# Antibody Fv variants against a DUF2922 domain-containing protein

A lysine at the end of a helix, bordering a largely hydrophobic patch, distinguished the site examined on a DUF2922 domain-containing protein from Eubacteriales.

Target sequence, possibly one domain of the protein: MKEKRLLMTFKNTLGNSFTITVDNPREDLQEQEIIDAMNLIKDKNIFQPKGYDIAQCVSAKVVDSTTTEYDLEV

Starting Fv: VH: QVQLVQSGAEVKKPGASVKVSCKAFGYTFTSHRMHWVRQAPGQGLEWVGWISPKSGNTNYAQKFQGRVTMTRDTSISTAYMELSRLRSDDTAVYYCARMYELYPGAYYFDYWGQGTMVTVSS VL: DIQMTQSPSSVSASVGDRVTIACRASQSIPFPANWYQQRPGKAPQLLIYANDDLASGVPSRFSGSGSGTDFTLTINSLQPEDFATYYCQQYLHGRVTFGGGTKLEIK

Predicted structure:
Amino acid sequence: MKEKRLLMTFKNTLGNSFTITVDNPREDLQEQEIIDAMNLIKDKNIFQPKGYDIAQCVSAKVVDSTTTEYDLEV
Amino acid sequence: QVQLVQSGAEVKKPGASVKVSCKAFGYTFTSHRMHWVRQAPGQGLEWVGWISPKSGNTNYAQKFQGRVTMTRDTSISTAYMELSRLRSDDTAVYYCARMYELYPGAYYFDYWGQGTMVTVSS
Amino acid sequence: DIQMTQSPSSVSASVGDRVTIACRASQSIPFPANWYQQRPGKAPQLLIYANDDLASGVPSRFSGSGSGTDFTLTINSLQPEDFATYYCQQYLHGRVTFGGGTKLEIK
């Protein structure tokens, strides 16, 4: 199974890093759209891990993964 | 003006299939995912799944996996939802709804079809 | 999967009252919630998106807030047209979940 995920990494006001993940992002997603999204996420400040504000947009990446499962009968 | 127009009401017997259509007007059909949401009489909203009109890719709620098929015809800007092996508890109004992406991960339904009543009775 | 627990399931109120409707996610959500209004016999309509932004044409007596697991819709000074059913909605991991709905009735 192939899955794409967009990983957006932030820091809170204590300097702790955290990542917000988007499953199945658009295939035609452009760098500027990601930058704009991260700034909006920071400005909206909806997700506050451990109760601290989002202070910094750090990085983003798109991860492709493939999962192969084996059905082993004995 | 964005508008979603659905096919008319259907009455079906248990075990049959139904295919509901949703024709899009006033925007580029391939630019937004199309969702299907149903509502049984007197009940809340239940998500069925989505289709990408651009790629044809789908994502179905687990409850409907194996019974629902979503398709589209981009030449006539129309999305379809087919539900098979109907039972009486599939009686509901079925809505199509356009998904707007505010940013990756933040989505809402900005336009809804008028709904299609599907009644499943013996 | 995320469960969205909406409360109360119904509320009776008078014109002019302040009403608060709650929606609780079964786990912390990194993305905003949305709210829909549904009048009897009609399709749902977008009311609030991105937690707290009003959809076009929605009067300022409506407001939304929340983060993490707890999201609220507040209606200040109820009007006769506000008697409807309200739904919260979230999107996570490619799937959509609605709250169970809150029916707002005239007292």

All structures and changes in binding were computed predictions, and none was measured in the laboratory. Numbering runs sequentially along each chain rather than by an antibody scheme, and binder residues are labelled heavy or light. Each design was built on and compared with the incumbent, the best design up to that point.

## The heavy-chain loops

Next to the starting design, the heavy Lys54 to Ser variant was predicted to bind the target about equally well. The lysine, in CDR-H2, had formed a salt bridge with target Asp28, whereas serine made no lasting contact. The bridge apparently contributed little, as is common for charge pairs that compete with water. Lysine was retained.

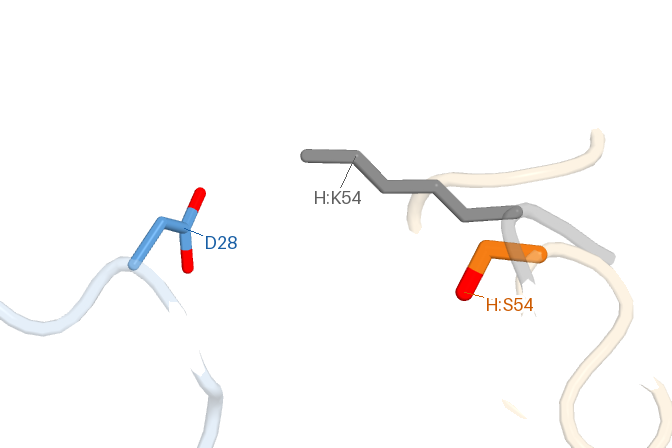
Heavy Lys54 to Ser near target Asp28, with the old side chain gray, the new one orange and target residues blue. Only one of the repeated predictions is pictured each time, with dashes for its possible hydrogen bonds; the text follows the consensus of the predictions, so the two can differ.

With heavy Pro104 to Arg, predicted binding weakened sharply. This CDR-H3 proline had rested against target Leu6, Val22, Leu29 and Ala37, and the variant could not be placed reliably on the target. A long, charged side chain probably did not suit a hydrophobic recess that had held a compact ring.

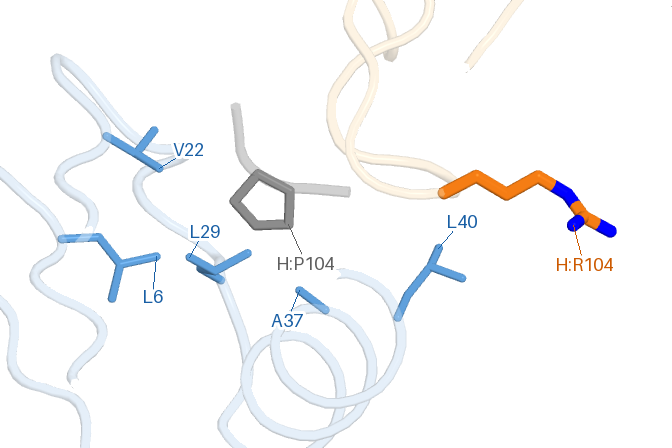
Heavy Pro104 to Arg, overlaid on the earlier design's pose, with target Leu6, Val22, Leu29, Ala37 and Leu40.

## CDR-L2 and CDR-L3

Were light Asn51 changed to Leu, recognition of the target was expected to improve. The CDR-L2 asparagine had lain against target Ile46, while leucine reached both Ile46 and Lys44. A nonpolar side chain plausibly matched the isoleucine and the lysine's hydrocarbon stem better than an amide did. Elsewhere, light Pro32 gained target Leu40, heavy Pro104 gained target Glu33, and heavy Tyr103 exchanged target Ile41 for Asp36. This design became the incumbent.

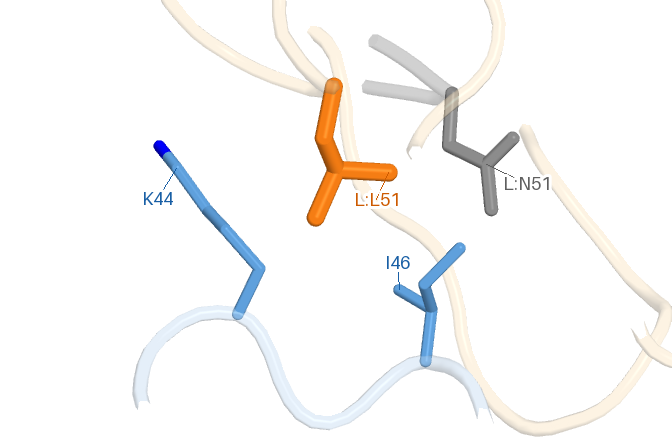
Light Asn51 to Leu beside target Lys44 and Ile46.

Against that incumbent, the light His93 to Gly variant was modelled to bind about as well. The CDR-L3 histidine had hydrogen-bonded to target Asp23, which glycine only grazed. Either the bond mattered little in this design or glycine's flexibility offset its loss. Histidine stayed.

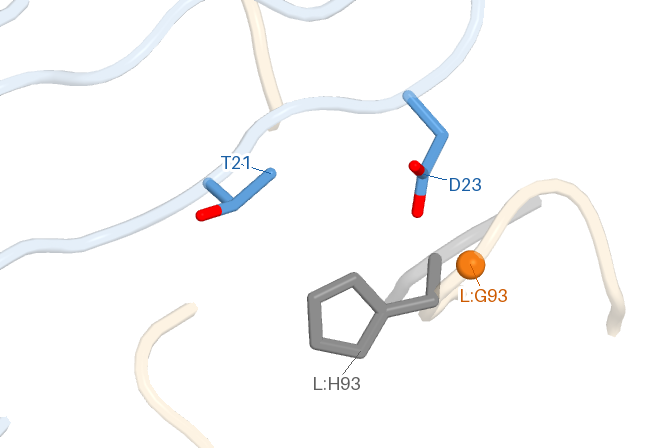
Light His93 to Gly beside target Thr21 and Asp23.

## CDR-H3 and the target strands

With heavy Pro104 to Asn, computed binding fell steeply. Proline had contacted target Leu6, Leu29 and Glu33 in the incumbent, and the variant yielded no dependable binding arrangement. Because a small, neutral residue fared poorly too, size and charge seemed an incomplete explanation for the arginine result. Both substitutions removed a nonpolar ring that probably also fixed the loop's shape.

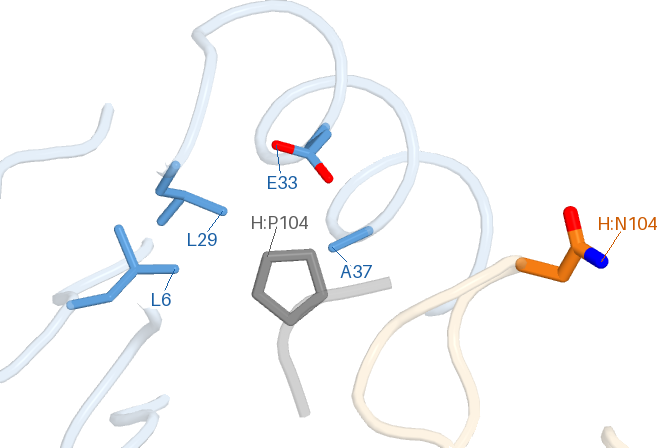
Heavy Pro104 to Asn, overlaid on the earlier design's pose, with target Leu6, Leu29, Glu33 and Ala37.

Recognition was predicted to deteriorate on changing heavy Tyr107 to Phe. The tyrosine had only brushed target Val22, and phenylalanine held no consistent contact. A close approach between the like charges of heavy Glu101 and target Glu33 also disappeared, which would ordinarily help. The contacts therefore did not explain the result.

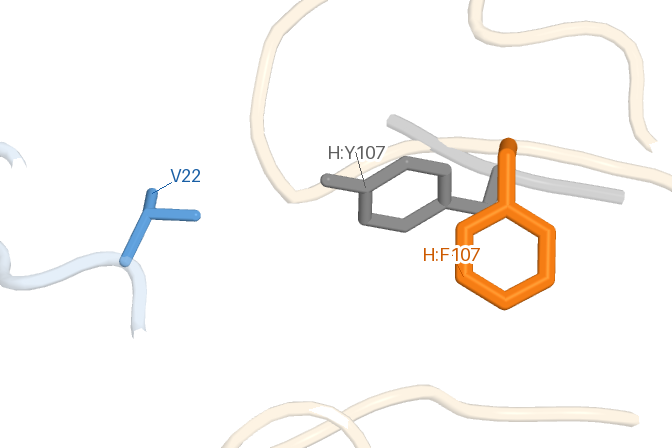
Heavy Tyr107 to Phe near target Val22.

## CDR-L1 and neighbouring CDR-L3

Compared with the incumbent, the light Pro30 to Thr variant was predicted to bind worse. Both residues sat against target Ile20 and Phe47 from CDR-L1, and light Phe31 even gained target Met8. Since the partners were unchanged, the cost may have come from losing proline's restraint on the backbone.

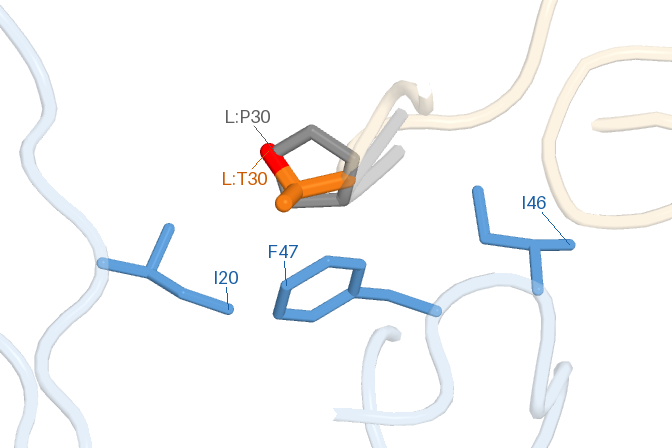
Light Pro30 to Thr with target Ile20, Ile46 and Phe47.

With light Ala33 to Pro, predicted binding improved. Alanine had made no persistent contact, and proline only skimmed target Ile46, but nearby light Phe31 gained target Met8. That contact had also appeared in the preceding design, so it was unlikely to be the whole reason. Proline may instead have stiffened CDR-L1 in a shape suited to the site. The substitution joined light Leu51 in the new incumbent.

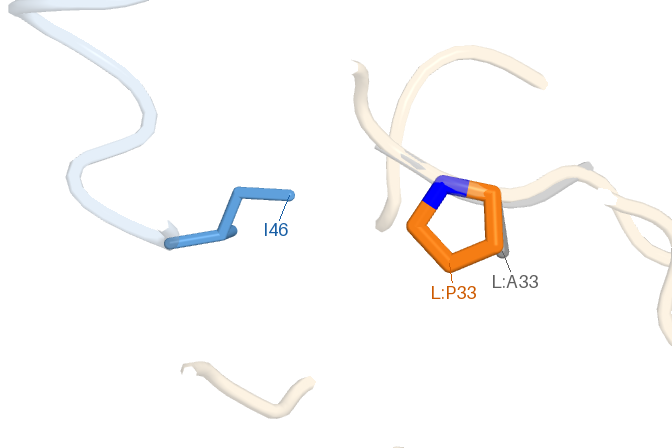
Light Ala33 to Pro near target Ile46.

Were light Pro32 changed to Arg, recognition was expected to deteriorate severely. Proline had nestled among target Leu40, Lys44 and Ile46, and no trustworthy placement emerged for the variant. Arginine presumably loosened the loop while bringing bulk and positive charge to a nonpolar spot beside a lysine.

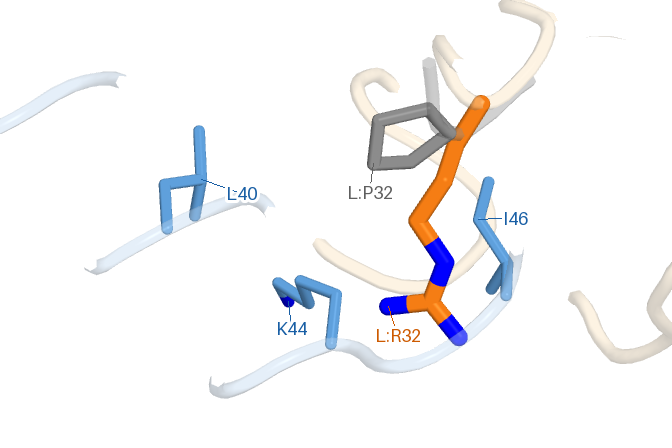
Light Pro32 to Arg with target Leu40, Lys44 and Ile46.

Next to the incumbent, the light His93 to Ser variant was computed to bind less well. Histidine had both hydrogen-bonded to and leaned against target Asp23, which serine scarcely reached. Glycine had shed the same bond without evident cost, so the bond alone could not explain the decline. Histidine's added packing in this incumbent may have mattered, but the two substitutions were made in different backgrounds and the cause remained uncertain.

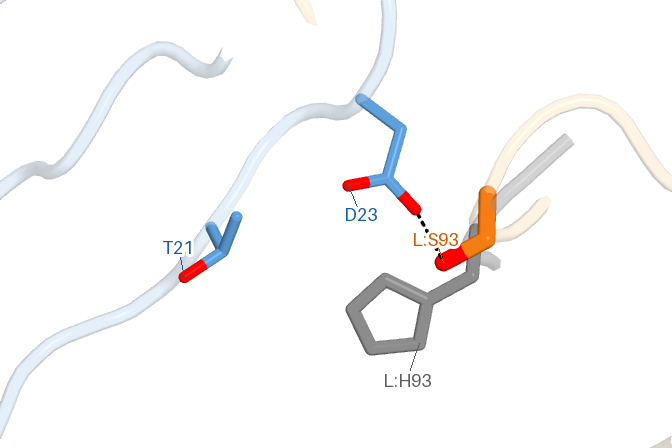
Light His93 to Ser beside target Thr21 and Asp23.

With light Phe31 to Tyr, modelled binding weakened. The CDR-L1 phenylalanine had engaged target Met8, Ile20, Val22 and Ile41, of which tyrosine kept only the isoleucines. The hydrogen bond from light His93 to target Asp23 was also lost. The added hydroxyl was probably hard to accommodate in such hydrophobic surroundings and shifted the ring.

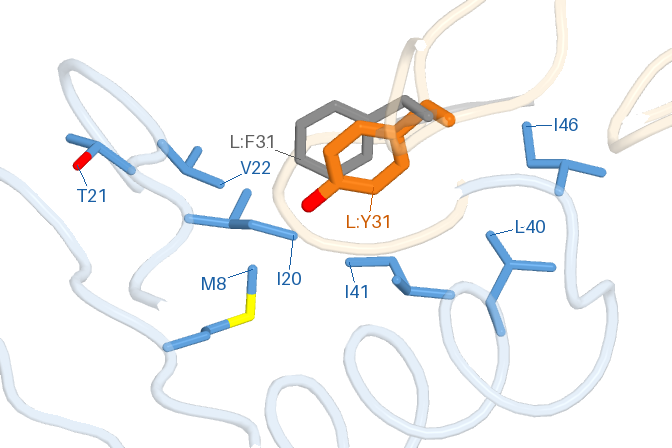
Light Phe31 to Tyr among target Met8, Ile20, Thr21, Val22, Leu40, Ile41 and Ile46.

## The target helix at Leu40 and Lys44

Recognition was predicted to improve greatly on changing heavy Ala106 to Ile. The CDR-H3 alanine had hardly reached target Leu40, whereas isoleucine packed against it, suggesting that the larger nonpolar side chain filled spare room beside the helix. Heavy Pro104 shifted from target Ala37 to Ile34, light Leu51 regained contact with target Lys44 as light Pro32 lost it, and heavy Glu101 no longer lay close to target Glu33. These adjustments may also have contributed. The design became the incumbent, with light Pro33 and light Leu51 retained.

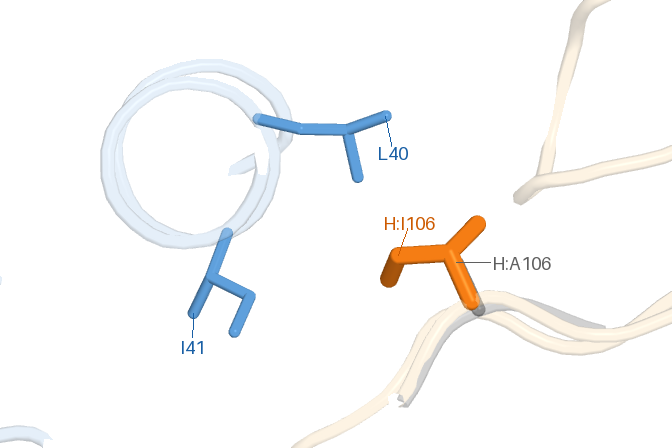
Heavy Ala106 to Ile beside target Leu40 and Ile41.

Relative to this incumbent, the light Asp53 to Trp variant was predicted to bind worse. The CDR-L2 aspartate had formed a salt bridge with target Lys44, and tryptophan instead lay against target Leu40 and Lys44. The extra nonpolar contact apparently did not repay the loss of charge pairing.

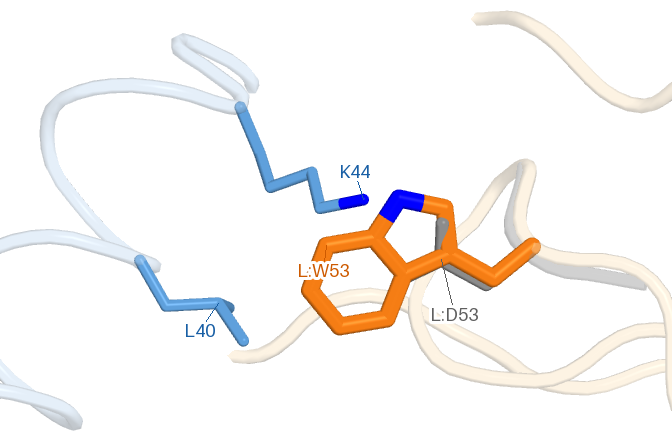
Light Asp53 to Trp beside target Leu40 and Lys44.

## The target loop at Phe47

With light Pro30 to Asn, computed binding declined. Asparagine preserved the contacts with target Ile20 and Phe47, as threonine had, although light Leu51 lost target Lys44. Both replacements were more polar and less constrained than proline, which suggested that the ring offered a rigidity or fit that proximity alone did not supply.

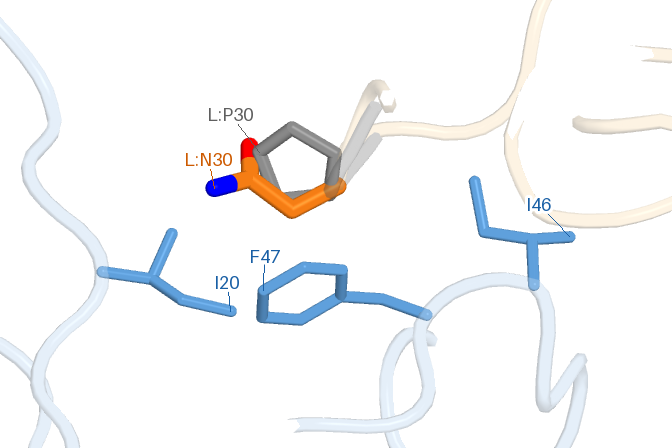
Light Pro30 to Asn with target Ile20, Ile46 and Phe47.

Were light Ser28 changed to Arg, recognition was expected to continue essentially unaltered. Arginine kept this CDR-L1 position's contact with target Phe47 and added hydrogen bonds to the backbone of target Phe47 and Gln48. Meanwhile, heavy Arg33 lost its bond to the backbone of target Asn24. The gains and the loss may have cancelled, and serine was kept.

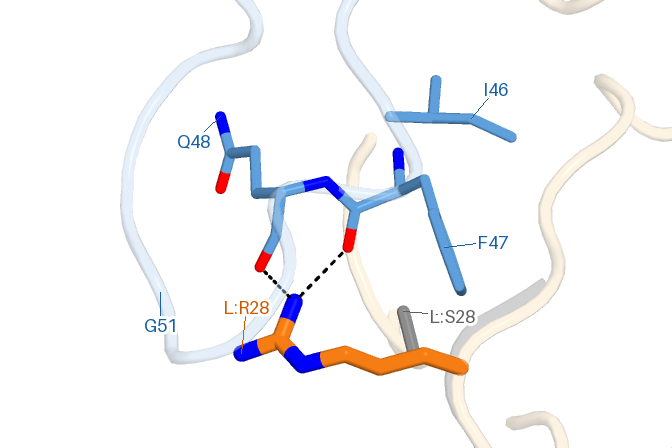
Light Ser28 to Arg with target Ile46, Phe47, Gln48 and Gly51.

## The CDR-H3 tip along the target helix

Next to the incumbent, the heavy Gly105 to Ser variant was predicted to bind far worse. Glycine had made only glancing contact with target Val22, while serine pressed against target Ala37 and Ile41. Heavy Pro104 moved from target Ile34 to Val22 and Ala37, light Phe31 lost target Met8, and light Leu51 lost target Lys44. Even a small side chain seemed to reseat the interface, through crowding or by disfavouring a backbone conformation open to glycine.

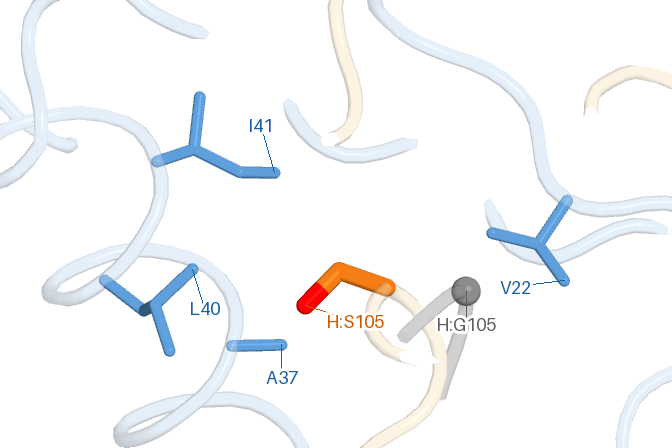
Heavy Gly105 to Ser with target Val22, Ala37, Leu40 and Ile41.

With heavy Tyr103 to Asp, modelled binding weakened greatly. Tyrosine had stretched across target Asp36, Ala37 and Leu40, whereas aspartate placed a negative charge near target Glu33. Heavy Glu101 lost its salt bridge to target Arg26, heavy Arg33 its bond to target Asn24, and heavy Pro104 its contact with target Glu33. New contacts from heavy Leu102 to target Arg26 and from heavy Pro104 to target Val22 did not compensate. Lost aromatic packing and charge repulsion probably acted together.

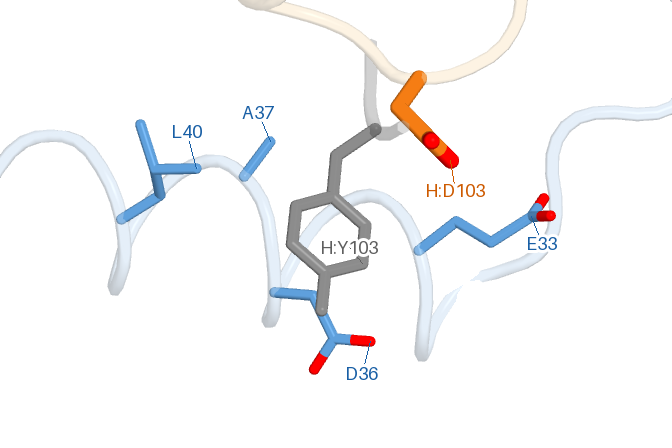
Heavy Tyr103 to Asp with target Glu33, Asp36, Ala37 and Leu40.

## The whole interface

The best design combined light Asn51 to Leu, light Ala33 to Pro and heavy Ala106 to Ile. It was predicted to bind far better than the starting Fv, and its interface was modelled with confidence.

Final Fv: VH: QVQLVQSGAEVKKPGASVKVSCKAFGYTFTSHRMHWVRQAPGQGLEWVGWISPKSGNTNYAQKFQGRVTMTRDTSISTAYMELSRLRSDDTAVYYCARMYELYPGIYYFDYWGQGTMVTVSS VL: DIQMTQSPSSVSASVGDRVTIACRASQSIPFPPNWYQQRPGKAPQLLIYALDDLASGVPSRFSGSGSGTDFTLTINSLQPEDFATYYCQQYLHGRVTFGGGTKLEIK

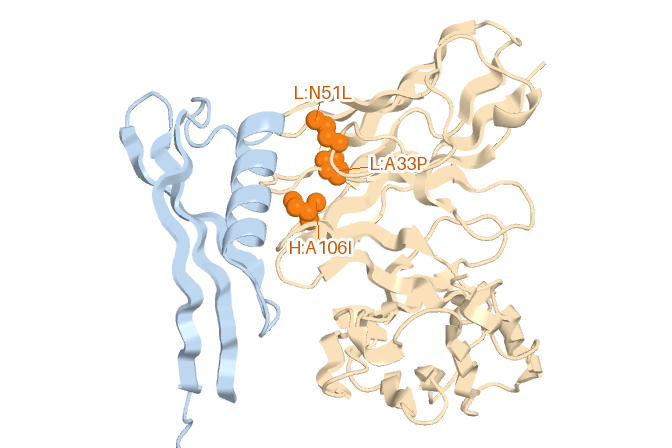
The final complex, with the target pale blue, the binder pale orange and the side chains that differ from the start as orange spheres.

The predictions favored close nonpolar packing from loops of well-defined shape. In CDR-H3, this meant aromatic heavy Tyr103 along the helix, compact heavy Pro104 against target Leu6 and Leu29, no side chain at heavy Gly105, and a larger aliphatic residue, heavy Ile106, on target Leu40. In CDR-L1, it meant prolines at light positions 30, 32 and 33 around light Phe31, whose ring met the target's hydrophobic patch. Target Lys44 was best served by both kinds of chemistry, with light Leu51 packing against it and light Asp52 and Asp53 pairing with its charge. Heavy Tyr107 and light His93 were worth keeping for less clear reasons, while the substitutions at heavy position 54 and light position 28 made little difference.

The predictions disfavored polar or charged replacements for the contacting prolines, a hydroxyl on light Phe31, serine at heavy position 105, an acid at heavy position 103 near target Glu33, and trading the light Asp53 salt bridge for bulk.